Interviewer: How does a small helical binder hold a surface where greasy side chains sit among charged and polar ones? The target is a DNA-binding XRE family transcriptional regulator from Flavobacteriaceae, possibly just one domain of it.

The target sequence is: MNDKLQNSDIEFLVSLGNHIKHIRKLKKISQTEIAYRCGFEKSNYNTIEAGKRNPTIITLLKIANALEVSLEELLNFSSYLLRSYN

The starting minibinder is: SGSDSDARVASLRDKFGELRRFARMLARKVRAAERRDPALARAYRRLFRRTQRFRRELERILRRSRRRPLTEAEYRRALDEYPALGYAYLDLQ

Structure prediction before any mutation:
Amino acid sequence: MNDKLQNSDIEFLVSLGNHIKHIRKLKKISQTEIAYRCGFEKSNYNTIEAGKRNPTIITLLKIANALEVSLEELLNFSSYLLRSYN
Amino acid sequence: SGSDSDARVASLRDKFGELRRFARMLARKVRAAERRDPALARAYRRLFRRTQRFRRELERILRRSRRRPLTEAEYRRALDEYPALGYAYLDLQ
């Protein structure tokens, strides 16, 4: 199995992590609380927000439920966010 | 590898250009707000300064990359600020 991440995969994961962080902050929920709701170690959750980890679909579902958003909302982000402001 | 580093460099160069345009937009927002809403103008000015600081950081990274390949760790760290600036701007809307 080829597990090497391409650069575009890295950009996607960083953007996803920032989007998850943004939603969490809007809802005023701590990283500790979200990790607890998901049943994750806080450090493992932190790596997802930092874009250092490729989460499974099931992991994303748990995060979405913990944030009280749909998976659709959780994935509604762009790696090119600043381009939309030009 | 060298090709991975080249792709990372190209990506960061593209982001550097996008940030230039973003900074110009922020400068216009400062001017538009400074008499009517000084607190908002100050917030846009802070974001402008943060954007320019990041552009200088990217410039340093890109300069170093001429001498040695850009690592994945350096690339991830450089990438993090790009979307963060976007969300900081959304928070002011």

Designer: It has to cover the nonpolar groups while finding partners for the polar ones, here using its first and third helices. All structures and binding effects are computed estimates that only experiments could confirm. Each mutant is built on the incumbent, the best design so far, and compared with it.

Interviewer: What do Y87E and D91A do in the binder's third helix?

Designer: Predicted binding is greatly reduced. Y87 lies against the target's N18, H19, H22 and L81 and hydrogen-bonds to H19, while D91 only grazes H22. The mutant has no reliable placement. Losing the ring is the likelier cause, though the substitutions come together.

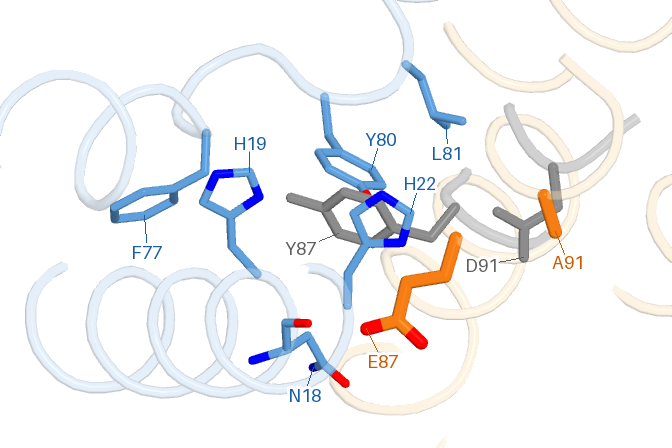
Y87E and D91A near the target's N18, H19, H22 and L81, with old side chains gray, new ones orange and target residues blue. These views use one predicted model apiece and draw its polar contacts as dashes; only those that persist from model to model count as bonds in the text.

Interviewer: And E72D with L85D, in the same helix?

Designer: That ranks worse. E72 rests on the target's I10 and L85 brushes its L82, but neither aspartate keeps a steady contact. The binder also sits differently, which complicates any local explanation.

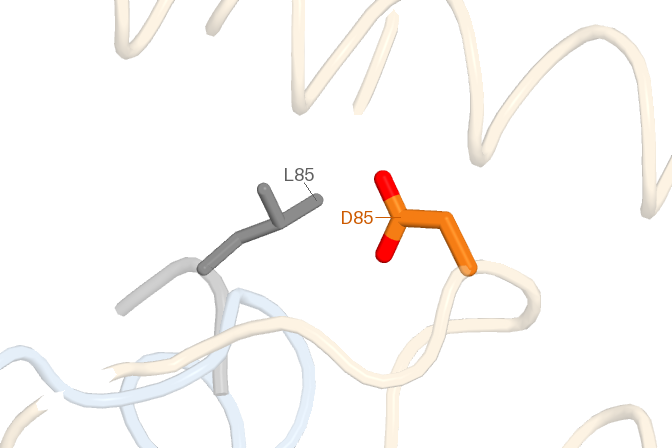
L85D, with the old binder laid onto the new pose and no target residue close enough to draw.

Interviewer: What about A7E in the first helix, with Y75F in the third?

Designer: The pair is predicted to improve binding, and this mutant becomes the incumbent. A7 scarcely reaches the target's N7, whereas E7 hydrogen-bonds to it. F75 gives up tyrosine's hydrogen bond to the target's E11 but lies against N7, I10 and E11. Either substitution could supply the gain.

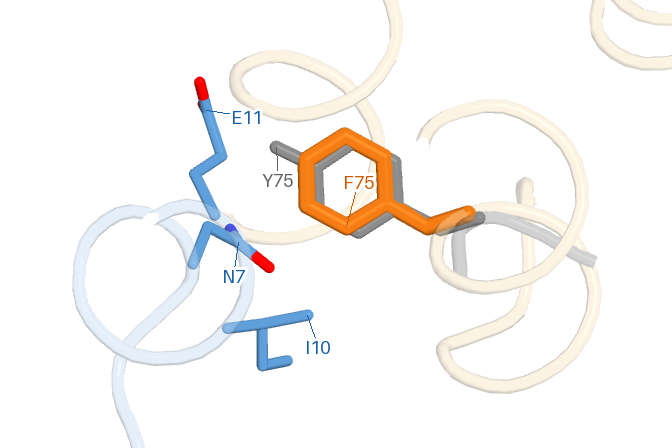
Y75F with the target's N7, I10 and E11.

Interviewer: How do L19Y and R76A fare?

Designer: They are predicted to diminish binding. Binder position 19 touches the target's L82 either way. R76 covers the target's I10 and hydrogen-bonds to its G51 backbone, while alanine only skims I10 and V14. That lost reach may outweigh the contacts the binder's Y82 gains elsewhere.

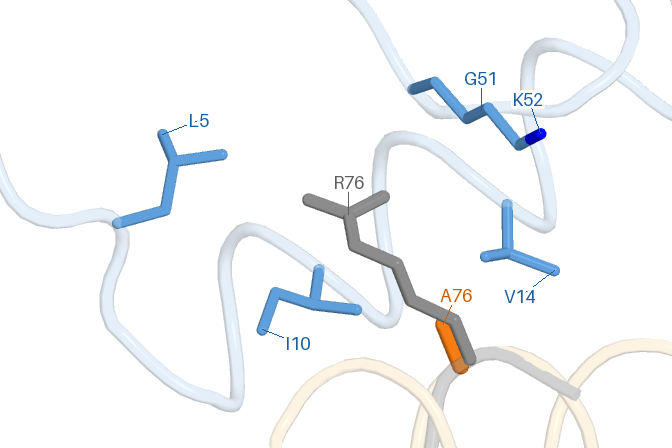
R76A with the target's I10, V14 and G51.

Interviewer: Suppose the binder takes F22Y and L85E.

Designer: It is far less likely to bind, by the model. F22, in the first helix, meets the target's L82 and Y85, and L85 lightly touches that same leucine. The mutant's position is uncertain. Added polarity beside a greasy patch could be costly.

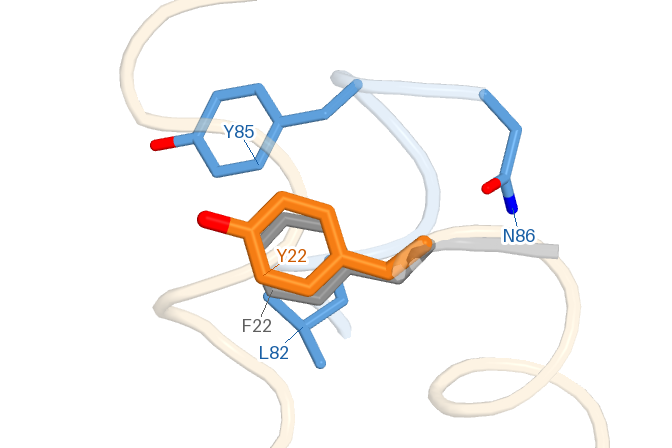
F22Y, laid onto the earlier design's pose, with the target's L82, Y85 and N86.

Interviewer: What happens with R8L and Y82F?

Designer: Predicted binding falls sharply. R8 hydrogen-bonds to the target's N7, and the binder's Y82 contacts the target's Y80 and L82, hydrogen-bonding to the latter's backbone. Both substitutions remove side-chain donors, which may be why no dependable pose emerges.

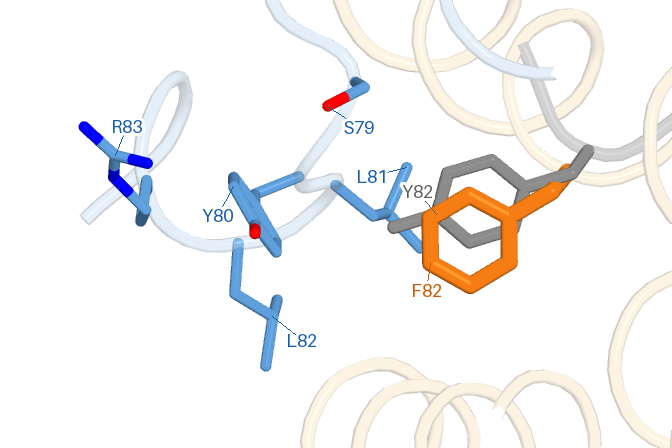
Y82F with the target's Y80, L81 and L82.

Interviewer: And R21H together with Y87L?

Designer: This ranks far worse, and the model cannot place it with confidence. R21 in the incumbent touches the target's N86. Leucine at 87 keeps hydrophobic bulk but lacks the flat ring and the hydroxyl that can bond to the target's H19. Neither substitution is isolated here.

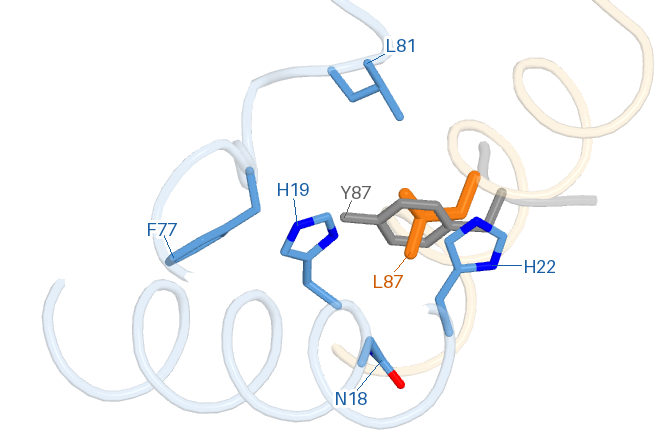
Y87L with the target's N18, H19, H22 and L81.

Interviewer: Take R8Y and E18N, both in the first helix.

Designer: They are predicted to impair binding severely. Y8 still touches the target's N7, but without a hydrogen bond. The binder's N18 still touches the target's R83, but a neutral amide cannot keep glutamate's salt bridge. The binder's D4 also loses its bond to N7, so contact alone seems a poor replacement for polar pairing.

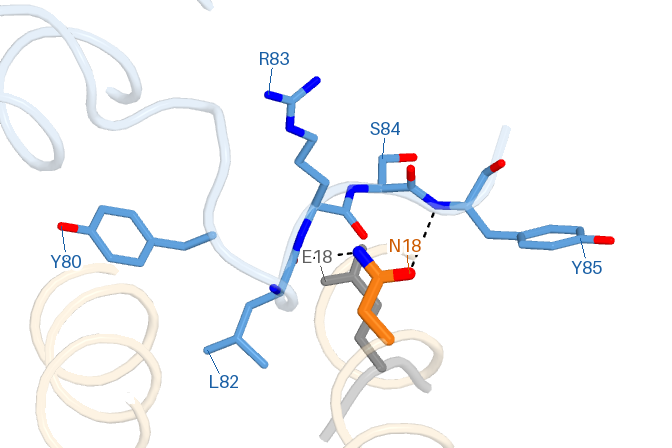
E18N with the target's L82, R83 and Y85.

Interviewer: What does Y87R do by itself?

Designer: Predicted binding is greatly reduced, and this time one substitution is responsible. The tyrosine's fit against the target's N18, H19, H22 and L81 gives way to no trustworthy pose. Arginine is long and can donate hydrogen bonds, but a flexible cation apparently cannot stand in for the ring.

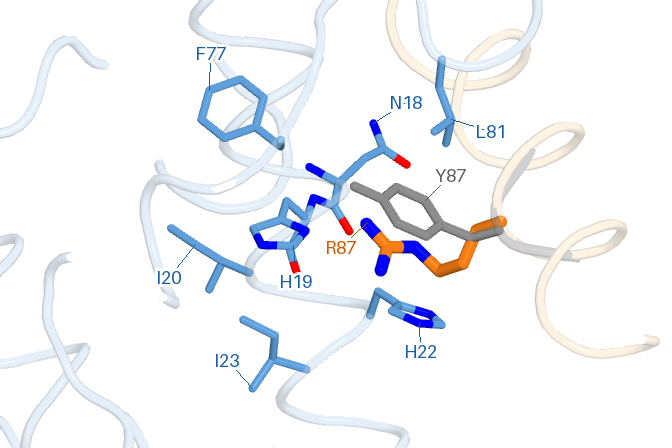
Y87R, laid onto the earlier design's pose, with the target's N18, H19, H22 and L81.

Interviewer: How about L85M with Y89H?

Designer: That mutant ranks worse. Methionine grazes the target's L82 much as leucine does, but H89 fails to keep the contact Y89 makes with the target's Y85. The smaller, more polar ring may cover it poorly. The binder's D80 also loses its hydrogen bond to the target's N18.

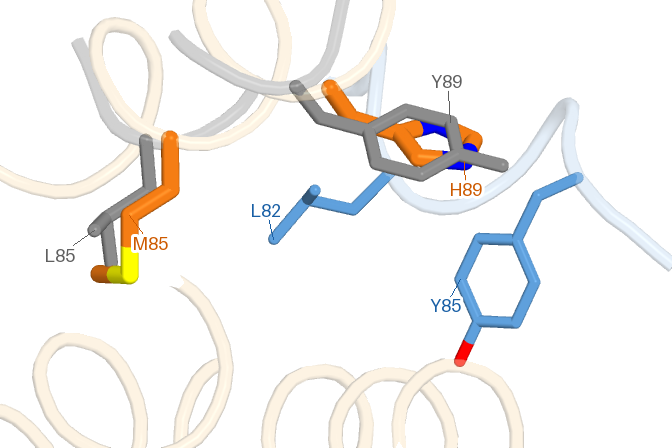
Y89H and L85M with the target's L82 and Y85.

Interviewer: And Y82M alone?

Designer: It is less likely to bind, by the model. Methionine keeps touching the target's L82 but loses both the contact with Y80 and the backbone hydrogen bond. The binder's S11 and F75 also let go of the target's E11, suggesting that this tyrosine helps seat the wider interface.

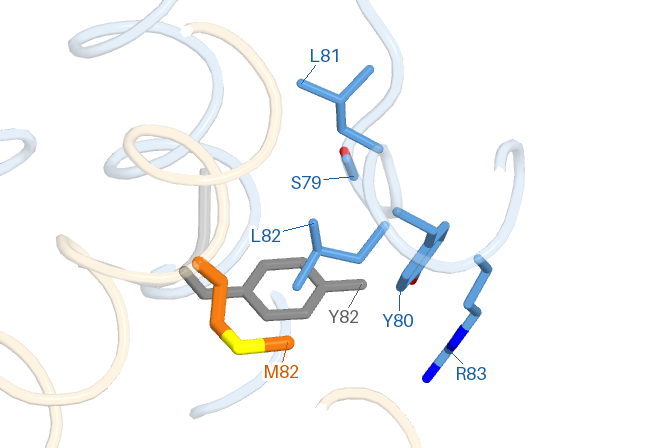
Y82M with the target's Y80, L81 and L82.

Interviewer: What is the effect of K15Y, in the first helix?

Designer: It is predicted to diminish binding greatly. Lysine's salt bridge with the target's E11 becomes a neutral hydrogen bond. The binder's S11 and F75 lose E11, and its E72 loses the target's I10. That acidic site appears to want a positive partner.

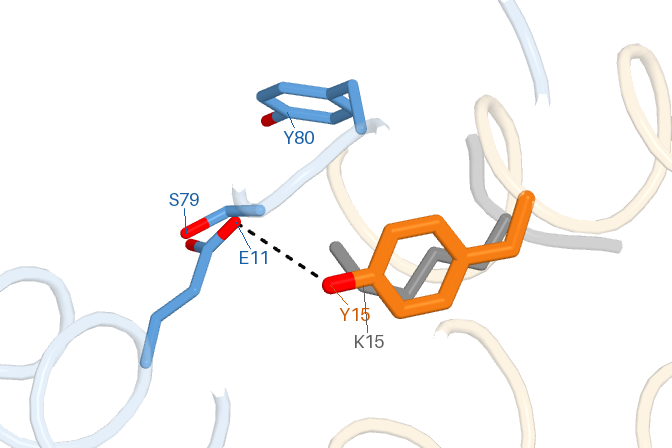
K15Y with the target's E11, S79 and Y80.

Interviewer: What about L90E and D91E, near the binder's end?

Designer: Predicted binding is essentially unchanged, so the incumbent stays. E90 keeps leucine's contact with the target's Y85 and adds a hydrogen bond, while E91, like the aspartate, only brushes the target's H22. The new bond may merely repay the cost of drawing a charge out of water.

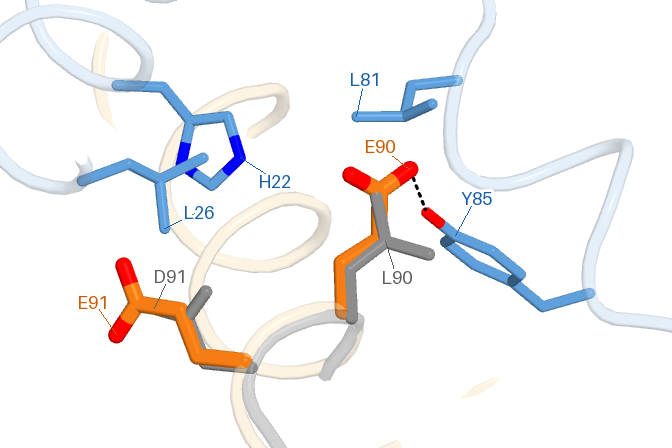
L90E and D91E with the target's H22, L26 and Y85.

Interviewer: And P83N, within the third helix?

Designer: That is predicted to boost binding, and it joins A7E and Y75F in the incumbent. Proline touches the target's N18; asparagine keeps that contact and also meets S15, with a hydrogen bond. The binder's D91 gains a bond to the target's H22, although its Y82 leaves the target's Y80. An amide suits these polar neighbors, and removing proline may also relax the helix.

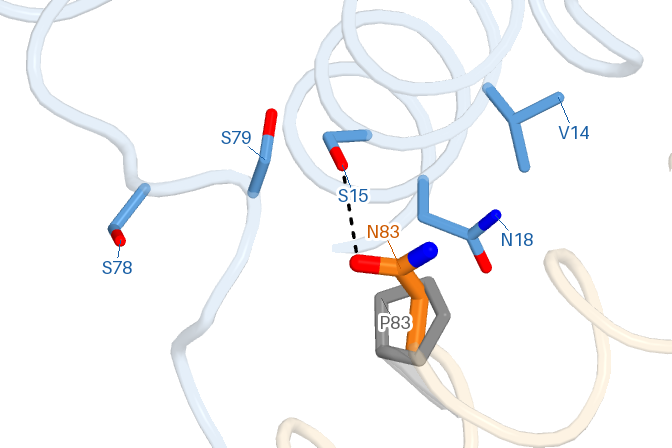
P83N with the target's S15 and N18.

Interviewer: How does G86L compare?

Designer: It ranks worse. Leucine reaches the target's L81 and L82, and the binder's M25 now meets the target's Y85, but glycine's backbone hydrogen bond to Y85 goes. So does D91's bond to the target's H22. The extra bulk plausibly prevents a close approach.

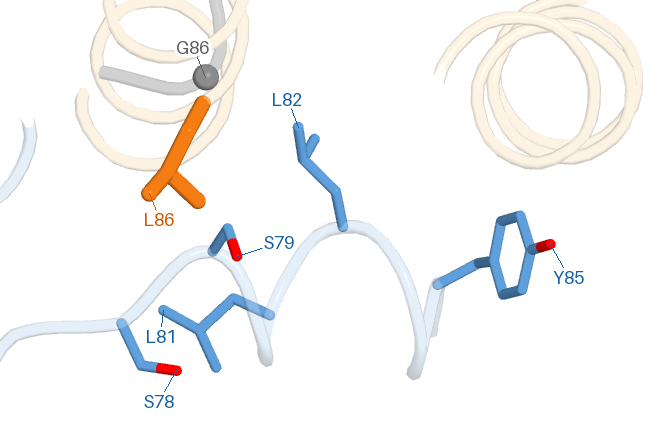
G86L with the target's L81, L82 and Y85.

Interviewer: What follows from E7Q and E18Q?

Designer: Predicted binding is reduced. Q7 preserves the hydrogen bond to the target's N7, but Q18 loses the salt bridge and any steady contact with its R83. The binder's G86 and D91 also lose hydrogen bonds. The missing charge at 18 is a reasonable suspect, though it is not tested alone.

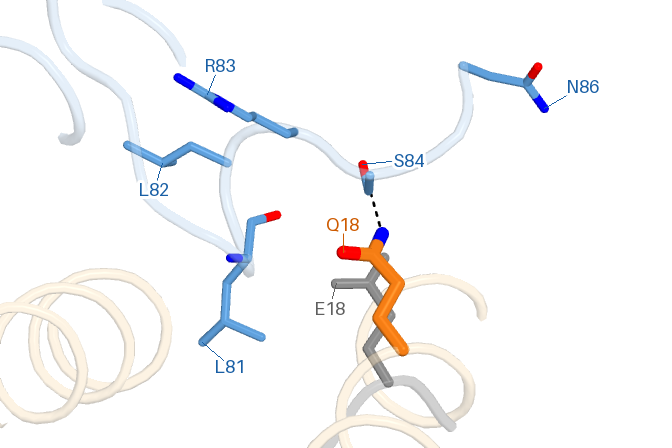
E18Q with the target's L82, R83 and N86.

Interviewer: And E7T with Y87D?

Designer: The mutant is much less likely to bind, by the model. T7 touches the target's N7 without hydrogen-bonding, and D87 retains only H22 from the tyrosine's group of target neighbors. Aspartate is probably too short and polar to fill that space, consistent with the other replacements of Y87.

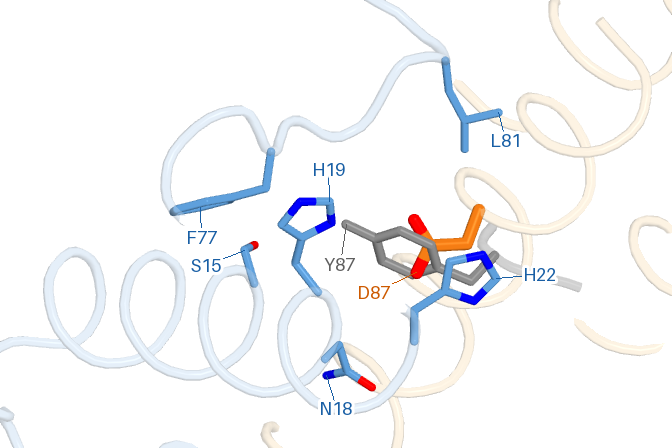
Y87D with the target's N18, H19, H22 and L81.

Interviewer: What does E72D do on its own?

Designer: It is predicted to impair binding. Glutamate leans on the target's I10, which aspartate hardly reaches. The charge is the same, so the extra methylene seems to matter.

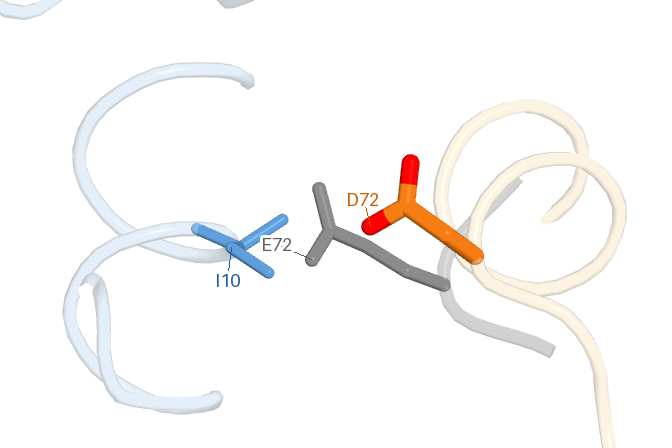
E72D with the target's I10.

Interviewer: And D91S?

Designer: It ranks worse. Aspartate hydrogen-bonds to the target's H22, while the shorter, neutral serine only skims it. The binder's G86 also loses its bond to the target's Y85, so D91 may help hold this end of the helix in place.

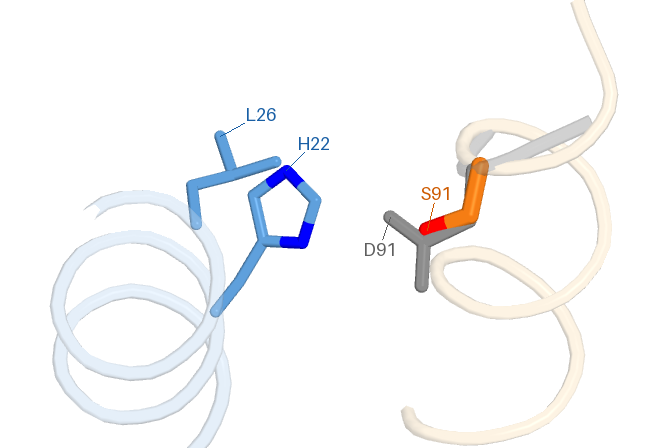
D91S with the target's H22 and L26.

Interviewer: Which design comes out best overall?

Designer: The one carrying A7E, Y75F and P83N. It ranks far better than the start, and its predicted interface is confident.

Its sequence is: SGSDSDERVASLRDKFGELRRFARMLARKVRAAERRDPALARAYRRLFRRTQRFRRELERILRRSRRRPLTEAEFRRALDEYNALGYAYLDLQ

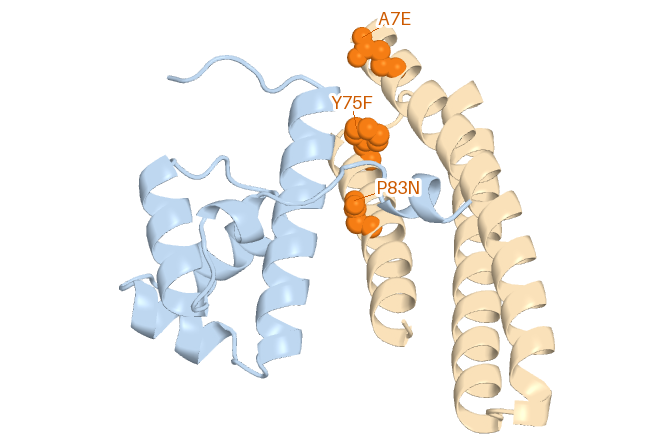
The final complex, with the target pale blue, the binder pale orange and side chains that differ from the start as orange spheres.

Interviewer: So what does this target want from a binder?

Designer: The predictions favor tyrosine at binder position 87, against the target's N18, H19, H22 and L81, and at 82, beside the target's L82. They favor positive K15 opposite the target's E11, a long E72 reaching its I10, and room for close approach at G86. N83 and D91 supply hydrogen-bond partners for the target's S15 and H22.

With less certainty, because the evidence comes from paired substitutions, they favor negative E18 opposite the target's R83, polar E7 and R8 at its N7, F75 and R76 over its I10, and aromatic F22 and Y89 by its Y85. They disfavor replacing the tyrosines at 82 and 87, neutralizing salt bridges, shortening side chains that only just reach, and adding bulk at 86.